# Designing a minibinder against a transglycosylase SLT domain

The surface covered by the binder was mostly helical, with neighbouring loops, and it mixed nonpolar side chains with acidic and basic ones. It belonged to a transglycosylase SLT domain-containing protein from a Verrucomicrobiota bacterium. The binder, a 68-residue minibinder, met it mainly with the first two of its three helices.

Target sequence: MAQKNFGKQIAAAVEGTHYSVDHIYGIACQETAYFWLRLIDKLSAEDVCARCVLDASGDAPNTTRKAFPTDTKAFRNEYGNERTDPLIEEEANKTRVLRGYSRKNWVYKGYGLFQYDLQFIRVDPDFFFQKQWYCFDACLERVMRELRGTWARHGNIFEAIRAYNGAGHRAAVYAQNESRIRALPET

Starting binder: MEDFLELQLRAVRAIRNSDVDPEVLDDFLDASEVVSRLAKYSSDPSDEAYREALEELERTVDDLERRR

This is the structural model for those sequences.
Amino acid sequence: MAQKNFGKQIAAAVEGTHYSVDHIYGIACQETAYFWLRLIDKLSAEDVCARCVLDASGDAPNTTRKAFPTDTKAFRNEYGNERTDPLIEEEANKTRVLRGYSRKNWVYKGYGLFQYDLQFIRVDPDFFFQKQWYCFDACLERVMRELRGTWARHGNIFEAIRAYNGAGHRAAVYAQNESRIRALPET
Amino acid sequence: MEDFLELQLRAVRAIRNSDVDPEVLDDFLDASEVVSRLAKYSSDPSDEAYREALEELERTVDDLERRR
């Protein structure tokens, strides 16, 4: 589905860069395939993008975040109830219900097929508040922007992709023994 | 041992070019989710849990590629 629906946009986006189409597919697979590949026959392409609202870091037990928002309370303190409640009920909880999870009072931190992180909300508020992650091209634009940045810093394809992945790591880092992390199934 | 992205690239190629046994695909997706969660919540690539999860992911990717 993703290749058939988005392959031309991806090919255009990587043209003239040091990244291949496969790098972009791999990132999408790495970030969200465990969620949407099981649902690909049940959801339209647009609905797949819309429902890619994931990442309970900072709120789920035994998790933390280094980047704003550190948790839902921090987000709500900054943006208020009218901006927070829809991200919880109309977005995070819709994904949780599709996955068979109970509802929670959590703002999720990853948005869209490539999991653009909520840490960018202060500089890119419309992406989140105007639901731009529903649109594949908006998601693609953000992941390509991040990848261009890491390429500029590292000048090496392996290091640039590793730095892209490490940014997500540092935003949501918590060190737990393996048994506790593996026991967090509904995040 | 290959890193998380390299394993995902192999998986993408295997899935793109053939019909995959749904059970094999489910095993890959389960393993991929475990690594994804550990990558978000662990800061140390030498973490034993992370390495064990990567090993399991690699086994599922091997299965995807065999087409058996």
């Amino acid at each position: 589905m993703a290749q058939k629906n988005f392959g031309k946009q991806i090919a255009a986006a990587v043209e003239g860069t040091h990244y291949s189409v496969d790098h972009i597919y791999g990132i999408a697979c790495q970030e969200t395939a465990y969620f949407w590949l099981r649902l690909i026959d049940k959801l339209s392409a647009e609905d797949v993008c819309a429902r890619c609202v994931l990442d309970a870091s900072g709120d789920a037990p035994n998790t933390t975040r280094k980047a704003f928002p550190t948790d839902t309370k921090a987000f709500r303190n900054e943006y208020g109830n009218e901006r927070t409640d829809p991200l919880i009920e109309e977005e995070a909880n819709k994904t949780r219900v599709l996955r068979g999870y109970s509802r929670k009072n959590w703002v999720y931190k990853g948005y869209g097929l490539f999991q653009y992180d909520l840490q960018f909300i202060r500089v890119d508020p419309d992406f989140f508040f105007q639901k731009q992650w529903y649109c594949f091209d908006a998601c693609l634009e953000r992941v390509m922007r991040e990848l261009r940045g890491t390429w500029a810093r590292h000048g090496n394809i392996f290091e640039a992709i590793r730095a892209y992945n490490g940014a997500g790591h540092r935003a949501a880092v918590y060190a737990q023994n393996e048994s506790r992390i593996r026991a967090l199934p509904e995040t | 041992m290959e890193d998380f992205l390299e394993l995902q690239l192999r998986a993408v190629r295997a899935i793109r070019n053939s019909d995959v046994d749904p059970e094999v695909l489910d095993d890959f997706l389960d393993a991929s989710e475990v690594v994804s969660r550990l990558a978000k919540y662990s800061s140390d690539p030498s973490d034993e849990a992370y390495r064990e999860a990567l090993e399991e992911l690699e086994r599922t990717v091997d299965d995807l590629e065999r087409r058996r």

Every structure and binding outcome here was computed, and none was measured. Each trial edited the best design so far, called the template, and edits were carried forward only when they improved on it.

## Trial 1: L9F

For the L9F variant, the predicted strength of binding held steady. In the binder's first helix, L9 had rested against target D22 and H23. The phenylalanine kept H23 and reached target G26 and I161, but binder L5 lost G26 and binder R13 lost its salt bridge to target D22. Gains and losses may have cancelled, and leucine stayed.

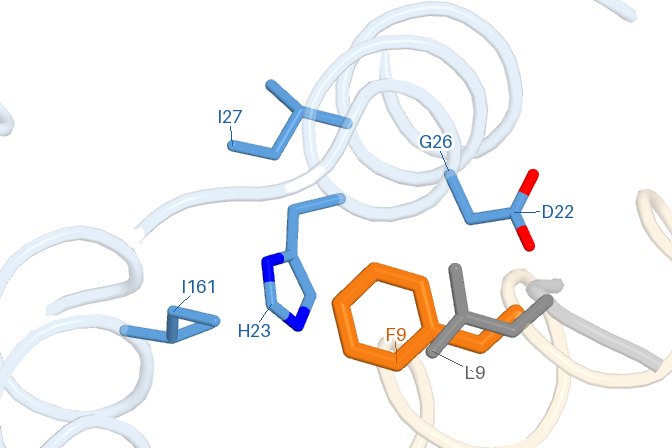
L9F is shown near target D22, H23, G26 and I161, with the old side chain gray, the new one orange and target residues blue. In every panel, a dashed line is a polar contact in that particular model; the discussion ignores those that don't recur across predictions.

## Trial 2: V12T and L38D

The affinity of the V12T/L38D variant was estimated to be lower than the template's. Binder V12, in helix 1, had lain against target Y25 and C29, and binder L38, in helix 2, against target I181. The variant could not be placed reliably, so its contacts were unknown. Both edits put polar groups at nonpolar contacts, a plausible cost, but their effects could not be separated.

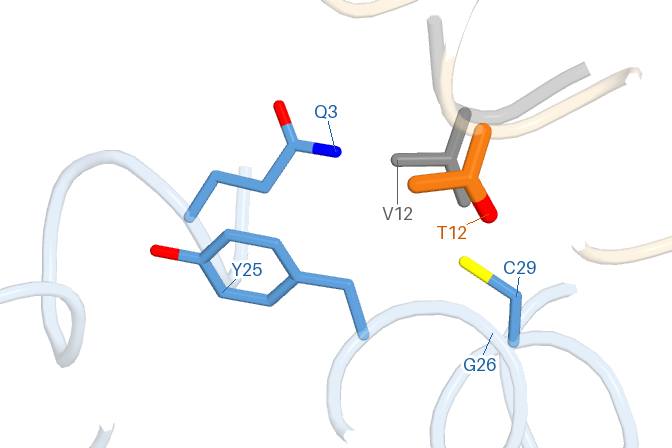
V12T is shown with target Q3, Y25, G26 and C29.

## Trial 3: L5Y

The L5Y variant was predicted to bind the target far better. Binder L5, in helix 1, had touched target G26 and I161. Tyrosine kept both, added target I27, Q30 and F158, and hydrogen-bonded to the backbone of target H23. Nearby, binder D3 and E6 gained salt bridges to target R162, and E6 met F158.

Glycine has no side chain, so G26 probably left room for a ring, which could fill that space while offering a hydroxyl to the backbone. This variant became the template.

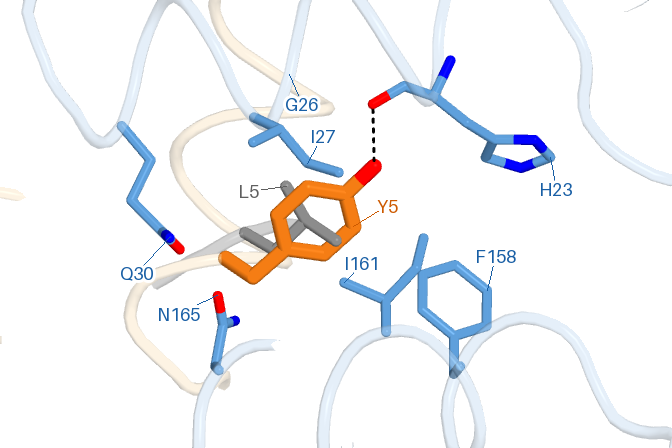
L5Y is shown among target H23, G26, I27, Q30, F158 and I161.

## Trial 4: R37W

With R37W, the computed strength of binding persisted. Binder R37, in helix 2, had hydrogen-bonded to target Y101, T187 and the L184 backbone, but sat near the like charge of target R99. Tryptophan removed that charge, lay against target L184 and P185 and kept the bond to T187, while the binder shifted position. Relief of repulsion may have offset the lost hydrogen bonds. Arginine was retained.

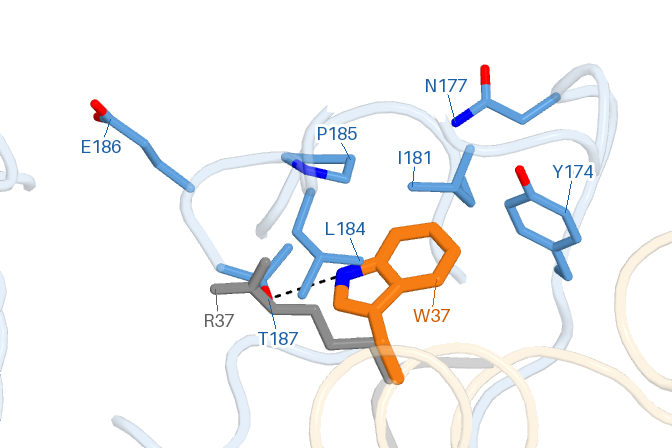
R37W is shown beside target L184, P185 and T187.

## Trial 5: Y5H and K40W

The Y5H/K40W variant's estimated affinity fell far below the template's. Histidine at binder position 5 kept target G26 and I161 and hydrogen-bonded to Q30, but lost I27, F158 and the H23 backbone. The binder's salt bridges to target R162 also disappeared. In helix 2, binder K40 had lain against target D55, whereas tryptophan only grazed target H169. The smaller ring at position 5 seemed to undo much of what tyrosine had added, though either edit could have caused the drop.

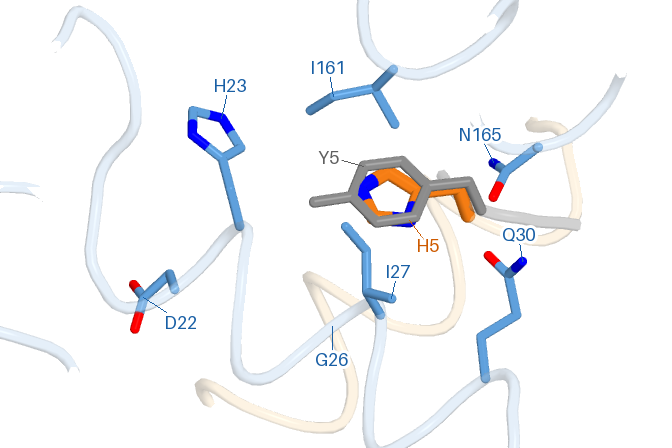
Y5H is shown among target H23, G26, I27, Q30 and I161.

## Trial 6: S36N and Y41R

The S36N/Y41R variant was expected to bind about as well as the template. Both edits lay in helix 2. Asparagine kept the serine's contact with target Y34 and added a hydrogen bond to the target Q30 backbone. Binder Y41 had engaged target A56, S57, T63, Y174 and A175, while arginine turned to target N177 and L184. A gain at one site might have masked a loss at the other, and the pair was not adopted.

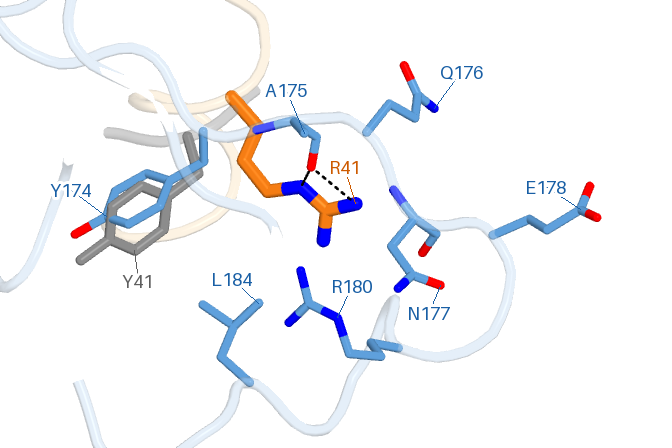
Y41R is shown near target Y174, A175, N177 and L184.

## Trial 7: A49V

For the A49V variant, modelled binding strength stayed about level. In this template, binder position 49 in helix 3 made no consistent target contact, whether alanine or valine. The extra methyl groups apparently found nothing to cover, and alanine remained.

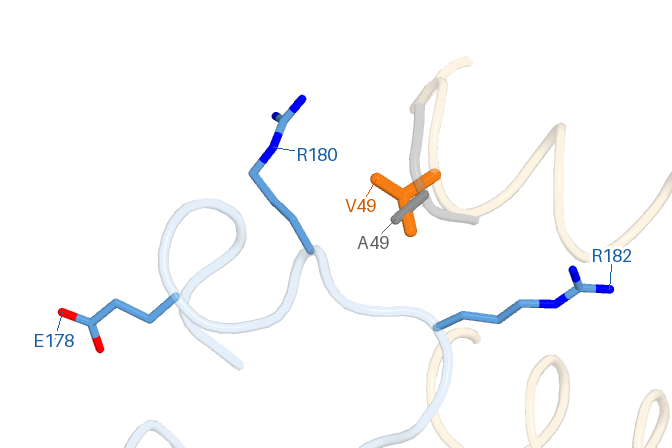
A49V is shown with target E178, R180 and R182.

## Trial 8: S36N and S42G

The S36N/S42G variant's affinity was estimated to be higher than the template's. Binder N36 again touched target Y34 and hydrogen-bonded to the Q30 backbone, which the shorter serine had not done. In the loop after helix 2, binder S42 had brushed target Y174 and A175, and glycine lightly touched the whole stretch from A172 to A175.

The new hydrogen bond, a more flexible loop, or both could have helped. Neither edit was tested alone, and both entered the template.

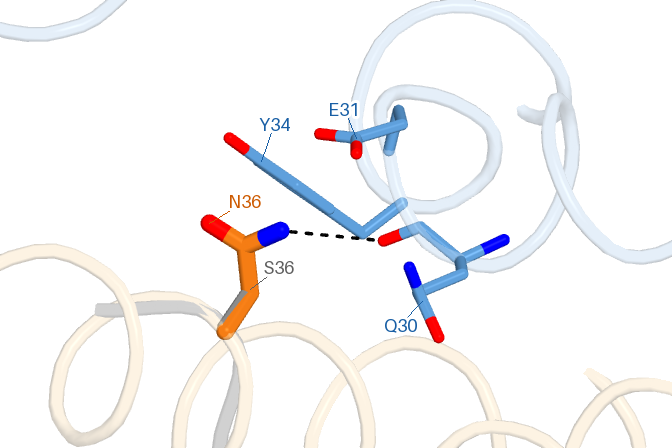
S36N is shown beside target Q30, E31 and Y34.

## Trial 9: Q8S

The Q8S variant bound about as well as the template in the prediction. Serine in helix 1 kept the glutamine's contacts with target C29 and Q30 but lost its hydrogen bond to the Q30 backbone. Binder R37 also lost its bond to target T187. Neither bond appeared essential, and glutamine stayed.

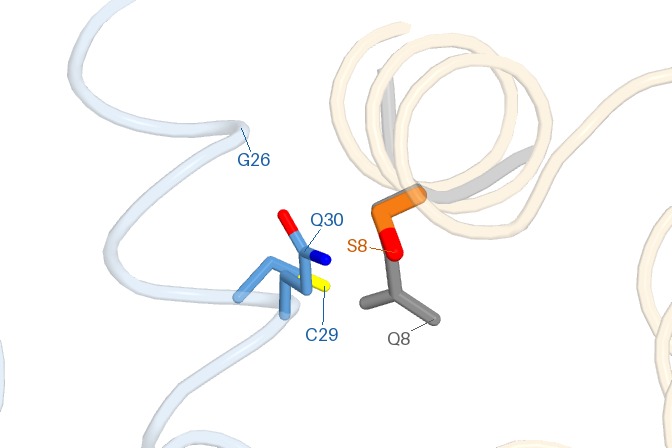
Q8S is shown with target G26, C29 and Q30.

## Trial 10: L29W and R37L

With L29W and R37L, the predicted strength of binding shrank sharply. Binder L29, in helix 2, had nestled among target A33, Y34, L37 and R38. Tryptophan lost R38 and reached target C29. Leucine at binder position 37 exchanged hydrogen bonds to target Y101 and T187 for contact with I181.

Position 37 had tolerated tryptophan, which cast some suspicion on crowding at position 29. Leucine, however, cannot make the side-chain hydrogen bond that tryptophan had kept, so either edit could have been responsible.

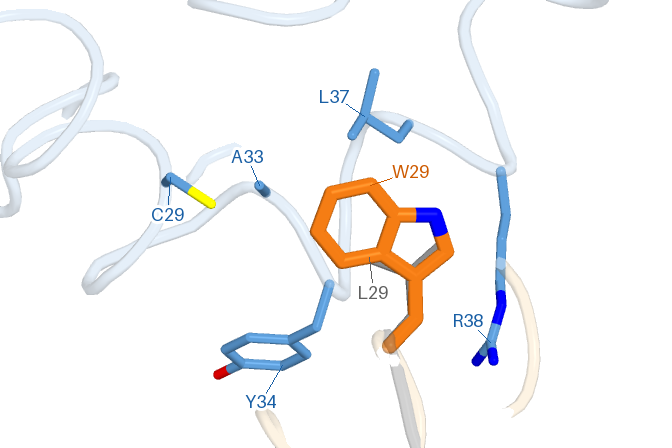
L29W is shown among target C29, A33, Y34, L37 and R38.

## Trial 11: A49R

The A49R variant's affinity was estimated to be close to the template's. Binder A49 by now touched target E178. Arginine formed no salt bridge with that acid and instead lay against target R182, another positive charge. As with valine, the result suggested that this edge of the interface contributed little, and the edit was dropped.

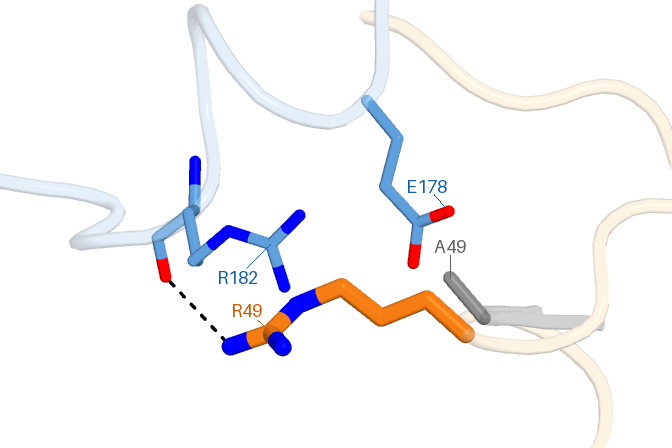
A49R is shown with target E178 and R182.

## Trial 12: L9D and L29V

The L9D/L29V variant was predicted to bind far worse. Binder L9 had contacted target D22, H23 and F158, and binder L29 had filled the site beside target Y34 and L37. No dependable binding position emerged for the variant. Aspartate would bring a negative charge near target D22, and valine might underfill the second site, but these remained untested explanations.

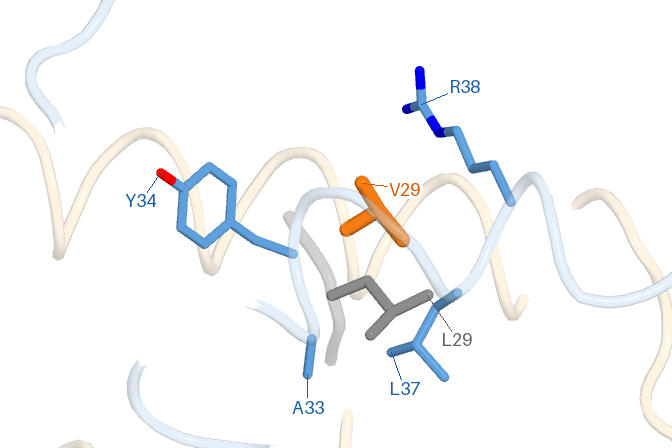
L29V is shown with target A33, Y34, L37 and R38.

## Trial 13: I15L

For the I15L variant, the expected strength of binding was essentially unchanged. Neither side chain at this helix 1 position stayed in contact with the target. Binder R16 lost its contact with target Y25, and binder D47 its contact with target E178, at no evident cost. Isoleucine was kept.

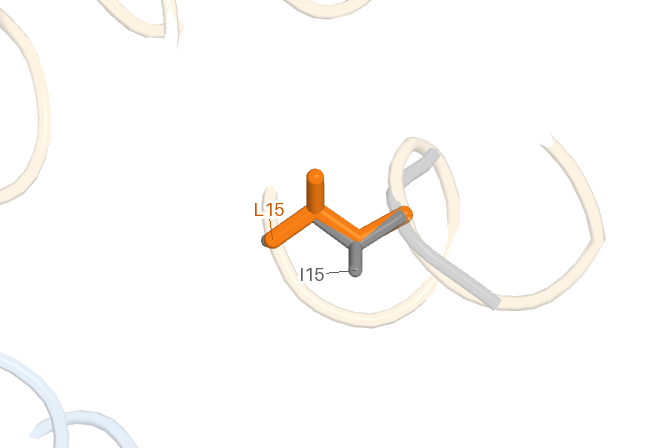
I15L is shown with no target residue close enough to be drawn.

## Trial 14: S43V

The S43V variant's estimated affinity rose above the template's. In the loop after helix 2, binder S43 had only skimmed target Y174 and I181. Valine settled against target I181 and E178. Replacing a small polar side chain with a branched nonpolar one probably buried more greasy surface, outweighing the loss of binder R37's hydrogen bond to target Y101. V43 joined the template.

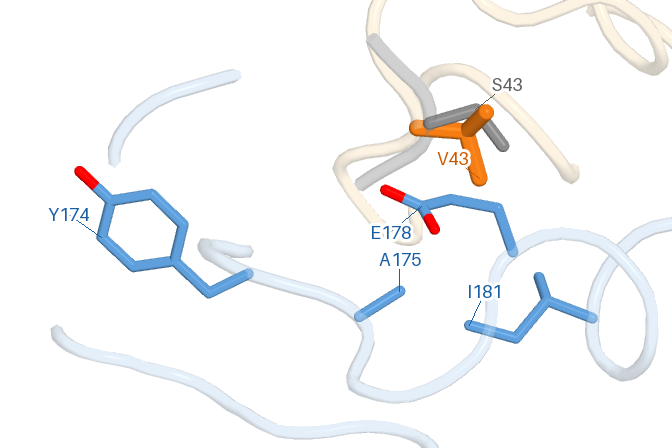
S43V is shown near target Y174, A175, E178 and I181.

## Trial 15: Q8M and Y41R

The Q8M/Y41R variant was modelled as binding far worse. Methionine at binder position 8 still met target C29 and Q30, without the backbone hydrogen bond. Binder Y41 now spanned target A56, S57, T63, I181 and T187, hydrogen-bonding to the last, and arginine retained only T63.

Losing that broad aromatic contact was a plausible cause, since serine at position 8 had been tolerated. Yet Y41R had also appeared in a neutral pair on an earlier template, and methionine was never tested alone, so the cause stayed uncertain.

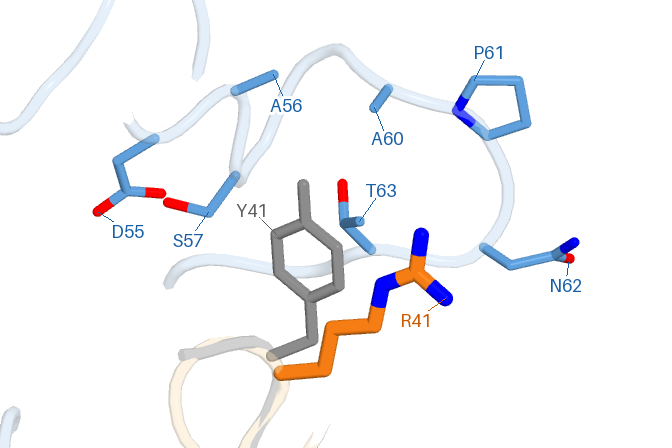
Y41R is shown near target D55, A56, S57 and T63.

## Trial 16: F4L

With F4L, the computed strength of binding dropped steeply. Both side chains, at the start of helix 1, touched target Q30, so the direct contact explained little. The neighbouring binder Y5, however, lost target G26, I27 and its bond to the H23 backbone, engaging the H23 side chain instead. The phenylalanine may have held the helix so that Y5 could seat properly, and it was retained.

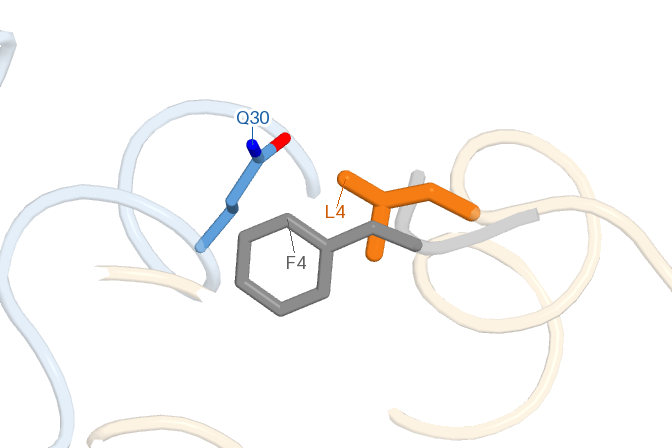
F4L is shown beside target Q30.

## Trial 17: A39S

The A39S variant's predicted affinity was close to the template's. Binder position 39, in helix 2, hydrogen-bonded to target H169 through its backbone, which serine did just as alanine had. The added hydroxyl found no target partner, and the template stood.

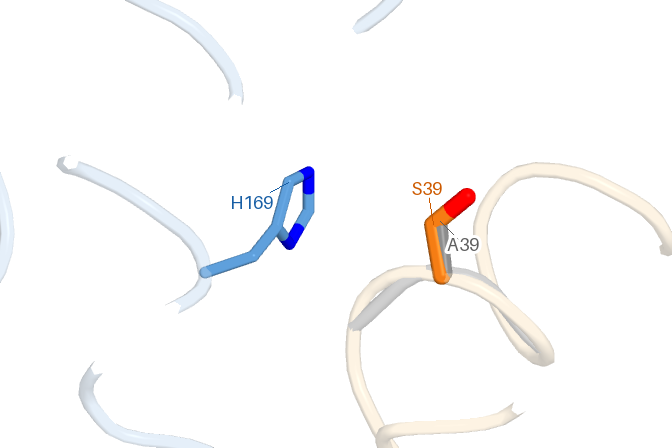
A39S is shown beside target H169.

## The resulting design

The best design carried L5Y, S36N, S42G and S43V. It was predicted to bind far better than the starting binder, and its interface was modelled with confidence.

Final binder: MEDFYELQLRAVRAIRNSDVDPEVLDDFLDASEVVNRLAKYGVDPSDEAYREALEELERTVDDLERRR

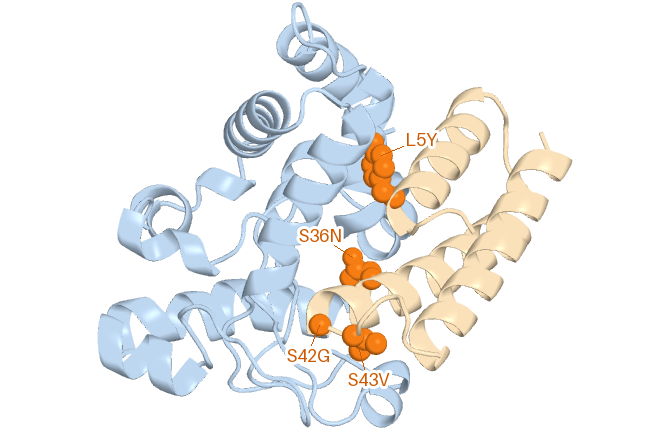
The final complex is shown with the target pale blue, the binder pale orange and the side chains that differ from the start as orange spheres.

## What this target wants from a binder

The predictions favored two adjacent aromatic residues on binder helix 1: Y5, lying over target G26, I27, F158 and I161 and bonding to the H23 backbone, and F4 beside target Q30. They also favored a small nonpolar side chain, valine, at binder position 43 against target I181. Binder N36 and G42 were favored as a pair.

Binder L9, V12, L29, L38 and Y41 supplied further nonpolar contact and looked worth keeping, although the evidence came from paired edits. Around them, binder D3, D26, D30 and E33 formed salt bridges with target arginines, R13 and R16 with target D22, and K40 with target E31. Binder positions 15, 39 and 49 tolerated the edits tried but gained nothing.

The predictions argued against shrinking F4 to leucine and, more tentatively, against shrinking Y5, resizing L29 or placing acids at the nonpolar contacts of binder positions 9 and 38.